Q: How does an antibody grip a mostly helical surface where hydrophobic side chains lie among acidic and basic ones? Covering the former is favorable, but burying a charge without a partner is costly. The target is the putative Fis-like DNA-binding protein of Xylella fastidiosa.

Target sequence: MNVVPSRPEVSRGSPKSPLREHVAQVVRRYLRDLDGCDANDLYNMVLREMEIPLLVEVLNHCEGNQSRAAALLGIHRATLRKKLKEYGLV

Starting antibody Fv: VH: EVQLVQSGAEVKKPGASVKVSCKASGYTLTDPQLHWVRQAPGQGLEWIGYIFLFDAFRTYARKFQGRVTMTADTSTSTVYMELSSLRSEDTAVYYCARMAYHGSSEKDYWGQGTLVTVSS VL: DVQVTQSPSSLSASVGDRVTITCRSSQSITDDYGVVYLSWYLHKPGKAPQLLIYETSNKASGVPDRFSGSGSGTDFTLTISSLQPEDFATYYCQQLVLGIATFGQGTKVEIK

Here is the predicted structure of the unmutated complex.
Amino acid sequence: MNVVPSRPEVSRGSPKSPLREHVAQVVRRYLRDLDGCDANDLYNMVLREMEIPLLVEVLNHCEGNQSRAAALLGIHRATLRKKLKEYGLV
Amino acid sequence: EVQLVQSGAEVKKPGASVKVSCKASGYTLTDPQLHWVRQAPGQGLEWIGYIFLFDAFRTYARKFQGRVTMTADTSTSTVYMELSSLRSEDTAVYYCARMAYHGSSEKDYWGQGTLVTVSS
Amino acid sequence: DVQVTQSPSSLSASVGDRVTITCRSSQSITDDYGVVYLSWYLHKPGKAPQLLIYETSNKASGVPDRFSGSGSGTDFTLTISSLQPEDFATYYCQQLVLGIATFGQGTKVEIK
Repeated sequence: MNVVPSRPEVSRGSPKSPLREHVAQVVRRYLRDLDGCDANDLYNMVLREMEIPLLVEVLNHCEGNQSRAAALLGIHRATLRKKLKEYGLV
Repeated sequence: EVQLVQSGAEVKKPGASVKVSCKASGYTLTDPQLHWVRQAPGQGLEWIGYIFLFDAFRTYARKFQGRVTMTADTSTSTVYMELSSLRSEDTAVYYCARMAYHGSSEKDYWGQGTLVTVSS
Repeated sequence: DVQVTQSPSSLSASVGDRVTITCRSSQSITDDYGVVYLSWYLHKPGKAPQLLIYETSNKASGVPDRFSGSGSGTDFTLTISSLQPEDFATYYCQQLVLGIATFGQGTKVEIK
């Protein structure tokens, strides 16, 4: 029985994505400052930082067409609508 | 319960800038954004833009792009709207507001308004 | 950009009258589930605007039953079934798209 899958080699010398670093920095700051804050919303805090600008920019590109935006984002229209309402964008 | 308290009235000369504050209490991490709306004398309500208090993401009305800057200080739960290159037509009452959205609230919350007068 | 136009710009009415205000959006605002993001506000001088109706037909908290909203596509109405003394004010429709709020120009309801 073959047992060992190969792992892809890590690309040496590739710069980190600025987005990756920004997310990590936001998470570190949030965790450091957690005292006095409600910790049970951390996932949504971080998700909003990324999702809100993503949704706004894609929908602007699509001139408000939610079906086109959902296709471009690779998510169902129902999912897009739910997120837009959750963020008060509609 | 959300409360929005704004800074006091301002008198400015043309070409100056004004910075209006809006202090939020009762705001939670799940609240989406604060809007700025103004009303000039004899005119209707005019939307200026919004800012997310905790994320600082913001969008401005095209008319104000380049003259308005919105910022937030999460440590004091305060947002600011700065309008530069003031003209007499910028004389208005400026409101901050948390507008109702689906699944959140059947009620808006509005600041008391800040009168900005631009005169020679 | 979406534009929202109200009619009439003003009207005179007596206590007890039925009042209808119309609002037309430059583009359809109905989402994939048939929900329309159109609100109505009441505004009196010296006071902050007050939300009356959200999502076309839902009354906001504390709003009397005499207020109702309806409409679809691009055409919407606010109806006050029996005007009261406190209802003399300016009324605005408002559309929200991607967080961008667009107000109609307002309809002033004055005592006859």

A: The structures and binding effects here are all computed, not measured, and may be mistaken. Numbering runs sequentially along each chain, without an antibody scheme. Binder residues are marked heavy or light, and the rest are the target's.

Q: True or false: light L98R strengthens binding.

A: False; predicted binding gets weaker, so the starting design stays. Neither leucine nor arginine at this CDR-L3 position yields a reliable binding geometry, so contacts cannot explain the loss.

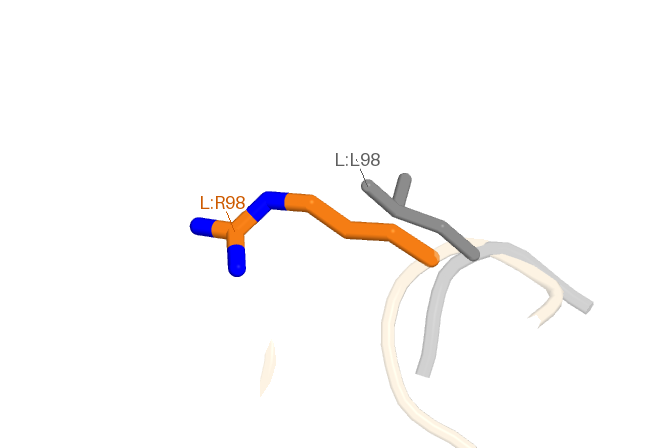
Light L98R, with the old binder overlaid on the new pose, has the old side chain in gray and the new in orange, while target residues, blue in other close-ups, are too distant to draw. Dashes in these pictures mark polar contacts in a single prediction; only those that persist from model to model count as bonds in the text.

Q: Where does heavy Q33P with light L98V stand against the start?

A: Ahead in predicted binding, and both carry forward. The model now settles into a defined complex. Light V98 rests against V56 and L59 and makes a backbone-to-backbone hydrogen bond with L89, while heavy P33 in CDR-H1 only grazes Y87 and G88. Valine plausibly suits that hydrophobic patch, but neither substitution can be credited alone.

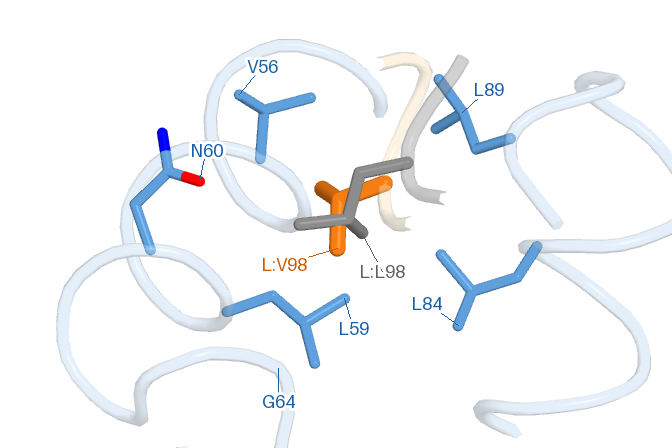
Light L98V is shown with target V56, L59 and L89.

Q: If heavy F57Y, heavy Y101W and light Y33D were made, would binding suffer?

A: No, it is predicted to improve, making this the best design so far. Heavy 57 in CDR-H2 keeps I52 and P53 but leaves V56. Heavy 101 in CDR-H3 trades contact with G88 for E86 and hydrogen bonds to the K85 and E86 backbones. Light 33 in CDR-L1 still touches R81 and adds a salt bridge to it. The new polar pairings may explain the shared gain.

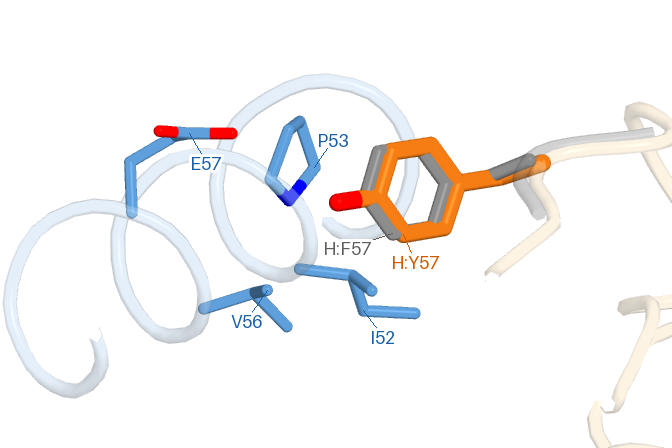
Heavy F57Y is shown with target I52, P53, V56 and E57.

Q: Is a mutant with heavy D55R, light E55Y and light V97H likely to gain or lose affinity?

A: It is expected to lose affinity and is set aside. Heavy R55 turns a repulsion with E49 into a salt bridge and bonds to the M45 backbone. Light H97 bonds to the backbone of G64, which valine only brushed, and light 55 shifts its faint contact from K85 to V90. That looks favorable, but heavy F54 loses R48 and E49, and light L96 loses L89, which may outweigh it.

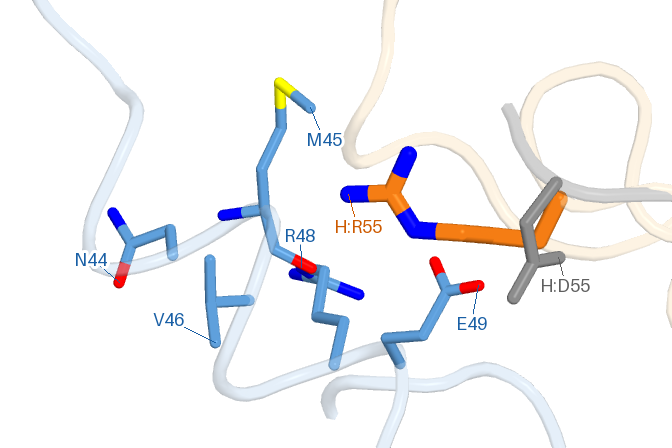
Heavy D55R is shown with target M45, R48 and E49.

Q: Does heavy P33I impair binding?

A: Yes, predicted binding is severely impaired, so proline stays. Both residues touch G88. Elsewhere, heavy D31 gains a salt bridge to R48, while light D32 loses its bridge to R77 and heavy F54 leaves E49. Proline's rigid ring may matter for loop shape more than for direct contact.

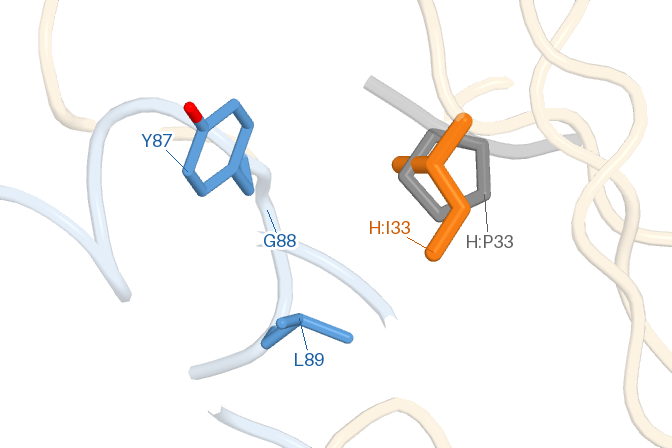
Heavy P33I is shown with target Y87, G88 and L89.

Q: Does heavy L29S strengthen or weaken the complex?

A: It probably weakens the modelled complex, and leucine stays. This CDR-H1 position meets M45 either way, but a small, polar serine is presumably a poorer partner for methionine. Heavy F54 also slips off R48 and E49.

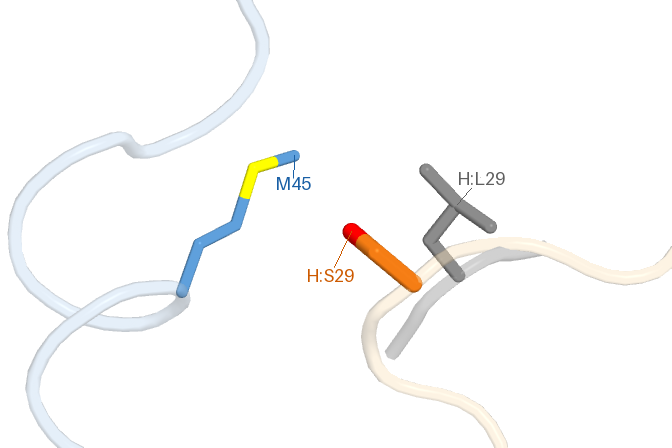
Heavy L29S is shown with target M45.

Q: True or false: heavy L29E, heavy D31Q and light D32L together strengthen binding.

A: False; predicted binding is essentially unchanged, and none is kept. Heavy E29 leaves M45 and bonds to R48 through its backbone, but sits near the like-charged D41. Heavy 31 keeps its backbone bond to R48. Light L32 gives up the R77 salt bridge and lies against Q66, S67 and R77. Gains and losses may cancel.

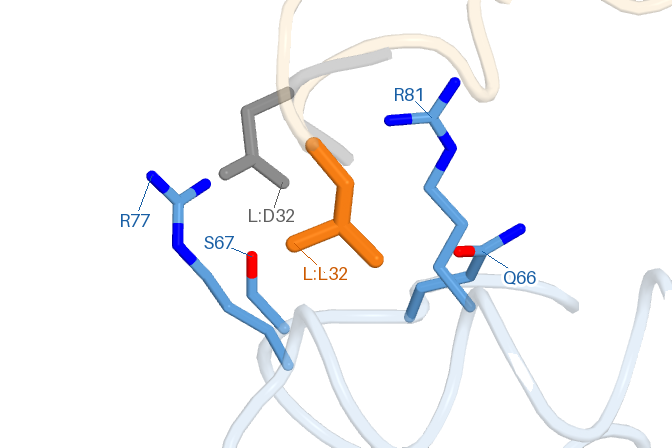
Light D32L is shown with target Q66, S67, R77 and R81.

Q: Where does a mutant with heavy D31S, heavy F52I and heavy Y57Q stand?

A: Far behind the best design so far in predicted binding, with no dependable placement on the target. Previously, heavy D31 bonded to R48, heavy F52 touched I52 and L89, and heavy Y57 covered I52 and P53. Stripping both aromatic rings from that hydrophobic surface is a plausible cause, though not an isolated one.

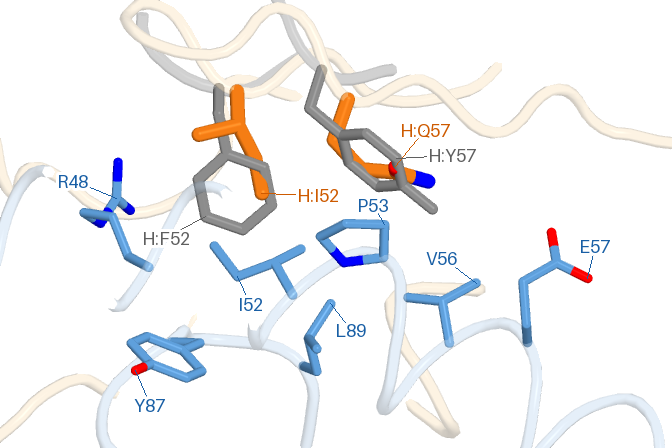
Heavy Y57Q and heavy F52I are shown with target I52, P53, V56 and L89.

Q: Would binding suffer with heavy D31E?

A: No, it is predicted to hold steady, and aspartate stays. Both acids bond to R48 through their own backbone, which may be why side-chain length matters little.

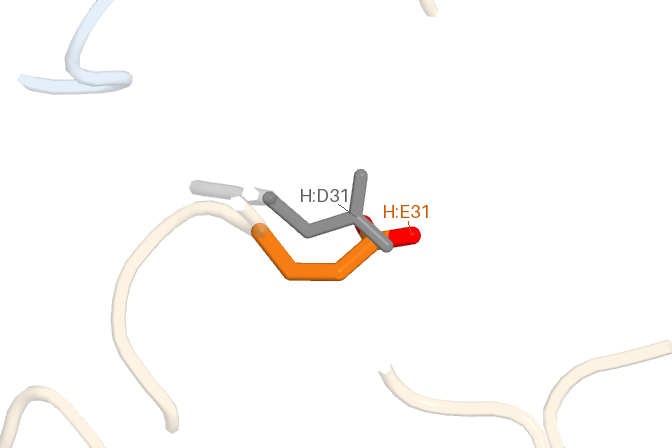
Heavy D31E is shown with no target residue near enough to draw.

Q: Assess whether light D31Q is likely to gain or lose affinity.

A: Likely neither, by the prediction, so it is not adopted. In CDR-L1, aspartate touches N65 and bonds to the Q66 backbone. Glutamine touches Q66 and bonds to the G64 backbone as well. Losses elsewhere, including the light D32 salt bridge to R77, may offset that.

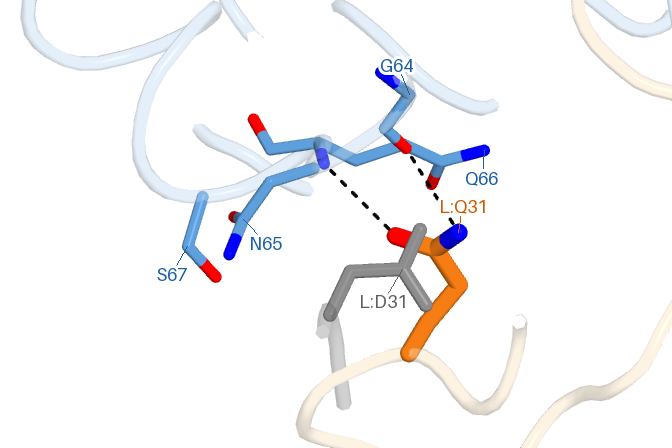
Light D31Q is shown with target G64, N65, Q66 and S67.

Q: Does heavy A100W impair binding?

A: No, it improves predicted binding and is kept. Neither residue at this CDR-H3 position touches the target consistently, so direct contact does not explain the gain. Nearby heavy H102 gains a hydrogen bond to the K85 backbone, suggesting that tryptophan helps position the loop.

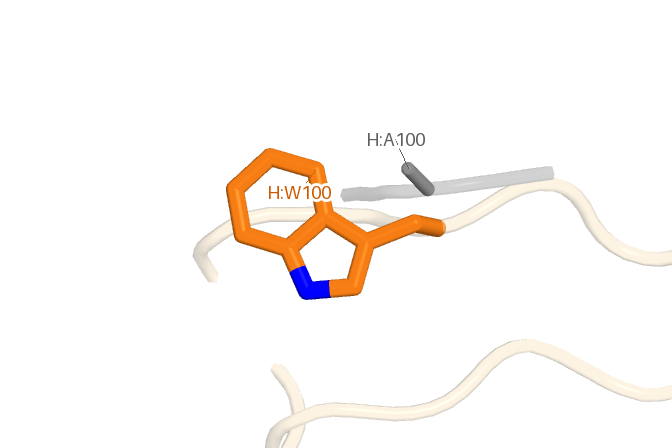
Heavy A100W is shown with no target residue within drawing range.

Q: Do light V98D and light G99L strengthen or weaken the complex?

A: They greatly weaken it in the model, which no longer places the binder reliably, and both are dropped. The original residues each paired with the L89 backbone, and valine also met V56 and L59. A charge beside that hydrophobic patch, or bulk in place of glycine, could disrupt the arrangement.

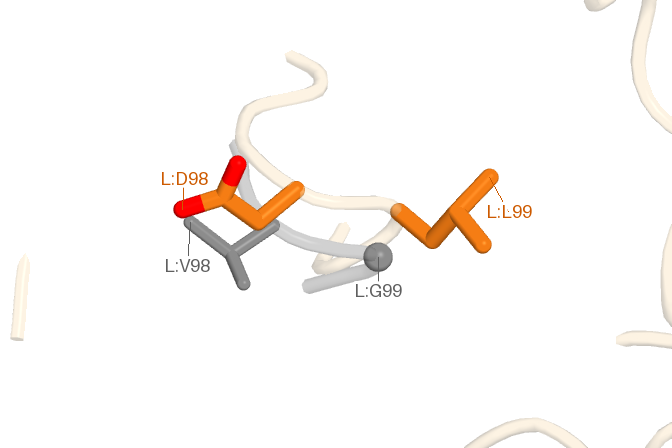
Light V98D and light G99L are shown with the old binder overlaid on the new pose and no target residue near enough to draw.

Q: True or false: heavy T30Q, heavy H102S and light V98Y strengthen binding.

A: False; predicted binding gets much weaker, and none carries forward. Heavy Q30 keeps R48 and adds a hydrogen bond to D41. Heavy S102 swaps the bond to the K85 backbone for backbone pairing with V90. Light Y98 keeps L59 and L89 but leaves V56 for G64. Heavy L29 also loses M45, and heavy F54 loses R48 and I52, so the new contacts seem not to repay the lost hydrophobic packing.

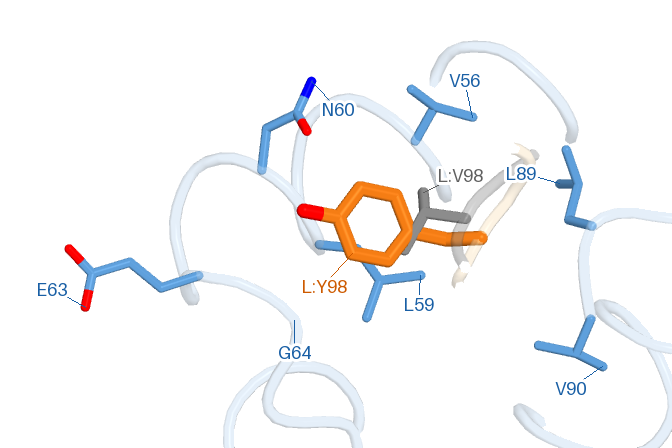
Light V98Y is shown with target V56, L59, G64 and L89.

Q: Where do heavy Y50N, light Y37L and light L96V together leave the design?

A: Far behind the best design so far in the prediction, without a trustworthy bound structure. Heavy Y50 only skimmed V56 and L89, but light Y37 lay against K85 and V90, and light L96 against L89 and V90. Shrinking all three may remove support around the target's C-terminal tail.

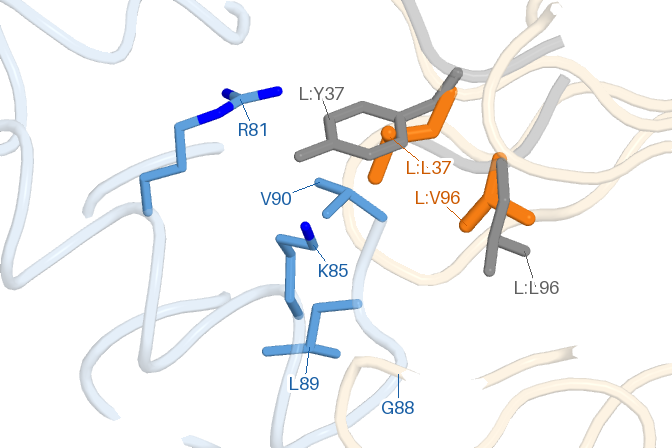
Light Y37L and light L96V are shown with target R81, K85, L89 and V90.

Q: If light V97Y were made, would binding suffer?

A: No, it is predicted to improve, and tyrosine is kept. Valine in CDR-L3 hardly reached L89, whereas tyrosine contacts G64 and V90 and hydrogen bonds to the G64 backbone. Light D31 also gains a bond to S67 and a salt bridge to R77. Histidine reached G64 in an earlier, poorer mutant, but its companion substitutions prevent a clean comparison.

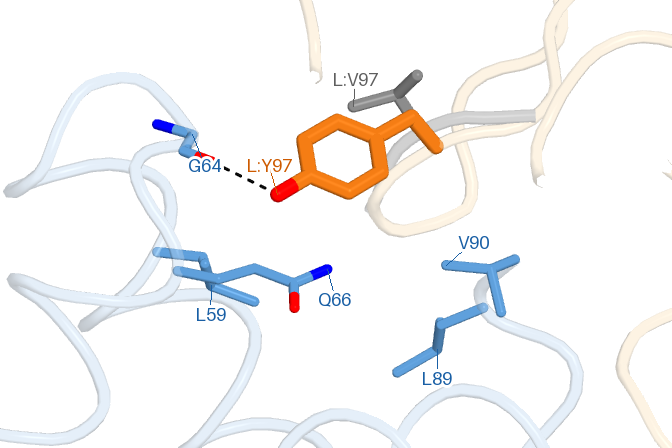
Light V97Y is shown with target G64, Q66, L89 and V90.

Q: Which design is best overall?

A: This last one, combining heavy Q33P, F57Y, A100W and Y101W with light Y33D, V97Y and L98V. Its predicted binding is far better than the start's, with moderate confidence in the interface.

Final sequence: VH: EVQLVQSGAEVKKPGASVKVSCKASGYTLTDPPLHWVRQAPGQGLEWIGYIFLFDAYRTYARKFQGRVTMTADTSTSTVYMELSSLRSEDTAVYYCARMWWHGSSEKDYWGQGTLVTVSS VL: DVQVTQSPSSLSASVGDRVTITCRSSQSITDDDGVVYLSWYLHKPGKAPQLLIYETSNKASGVPDRFSGSGSGTDFTLTISSLQPEDFATYYCQQLYVGIATFGQGTKVEIK

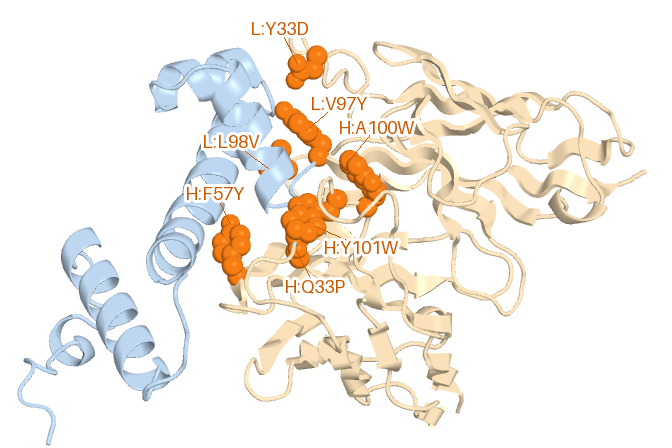
The whole final complex has the target in pale blue, the binder in pale orange and the substituted side chains as orange spheres.

Q: What does this target want from a binder?

A: The predictions favor hydrophobic packing bordered by polar partners. Light V98 gives V56 and L59 a compact nonpolar side chain and, with light G99, pairs with the L89 backbone. Aromatics at heavy 52, 54 and 57 cover I52, while light Y37, L96 and Y97 surround target V90. Acids at light 31, 33 and 55 meet R77, R81 and K85, and heavy W101 bonds to the K85 and E86 backbones.

Single substitutions best support proline at heavy 33, tryptophan at heavy 100 and tyrosine at light 97, while position 31 on either chain tolerates some change. The predictions disfavor charge or a large ring at light 98, bulk at light 99, and smaller side chains around I52 and V90, though most of those warnings come from combined substitutions.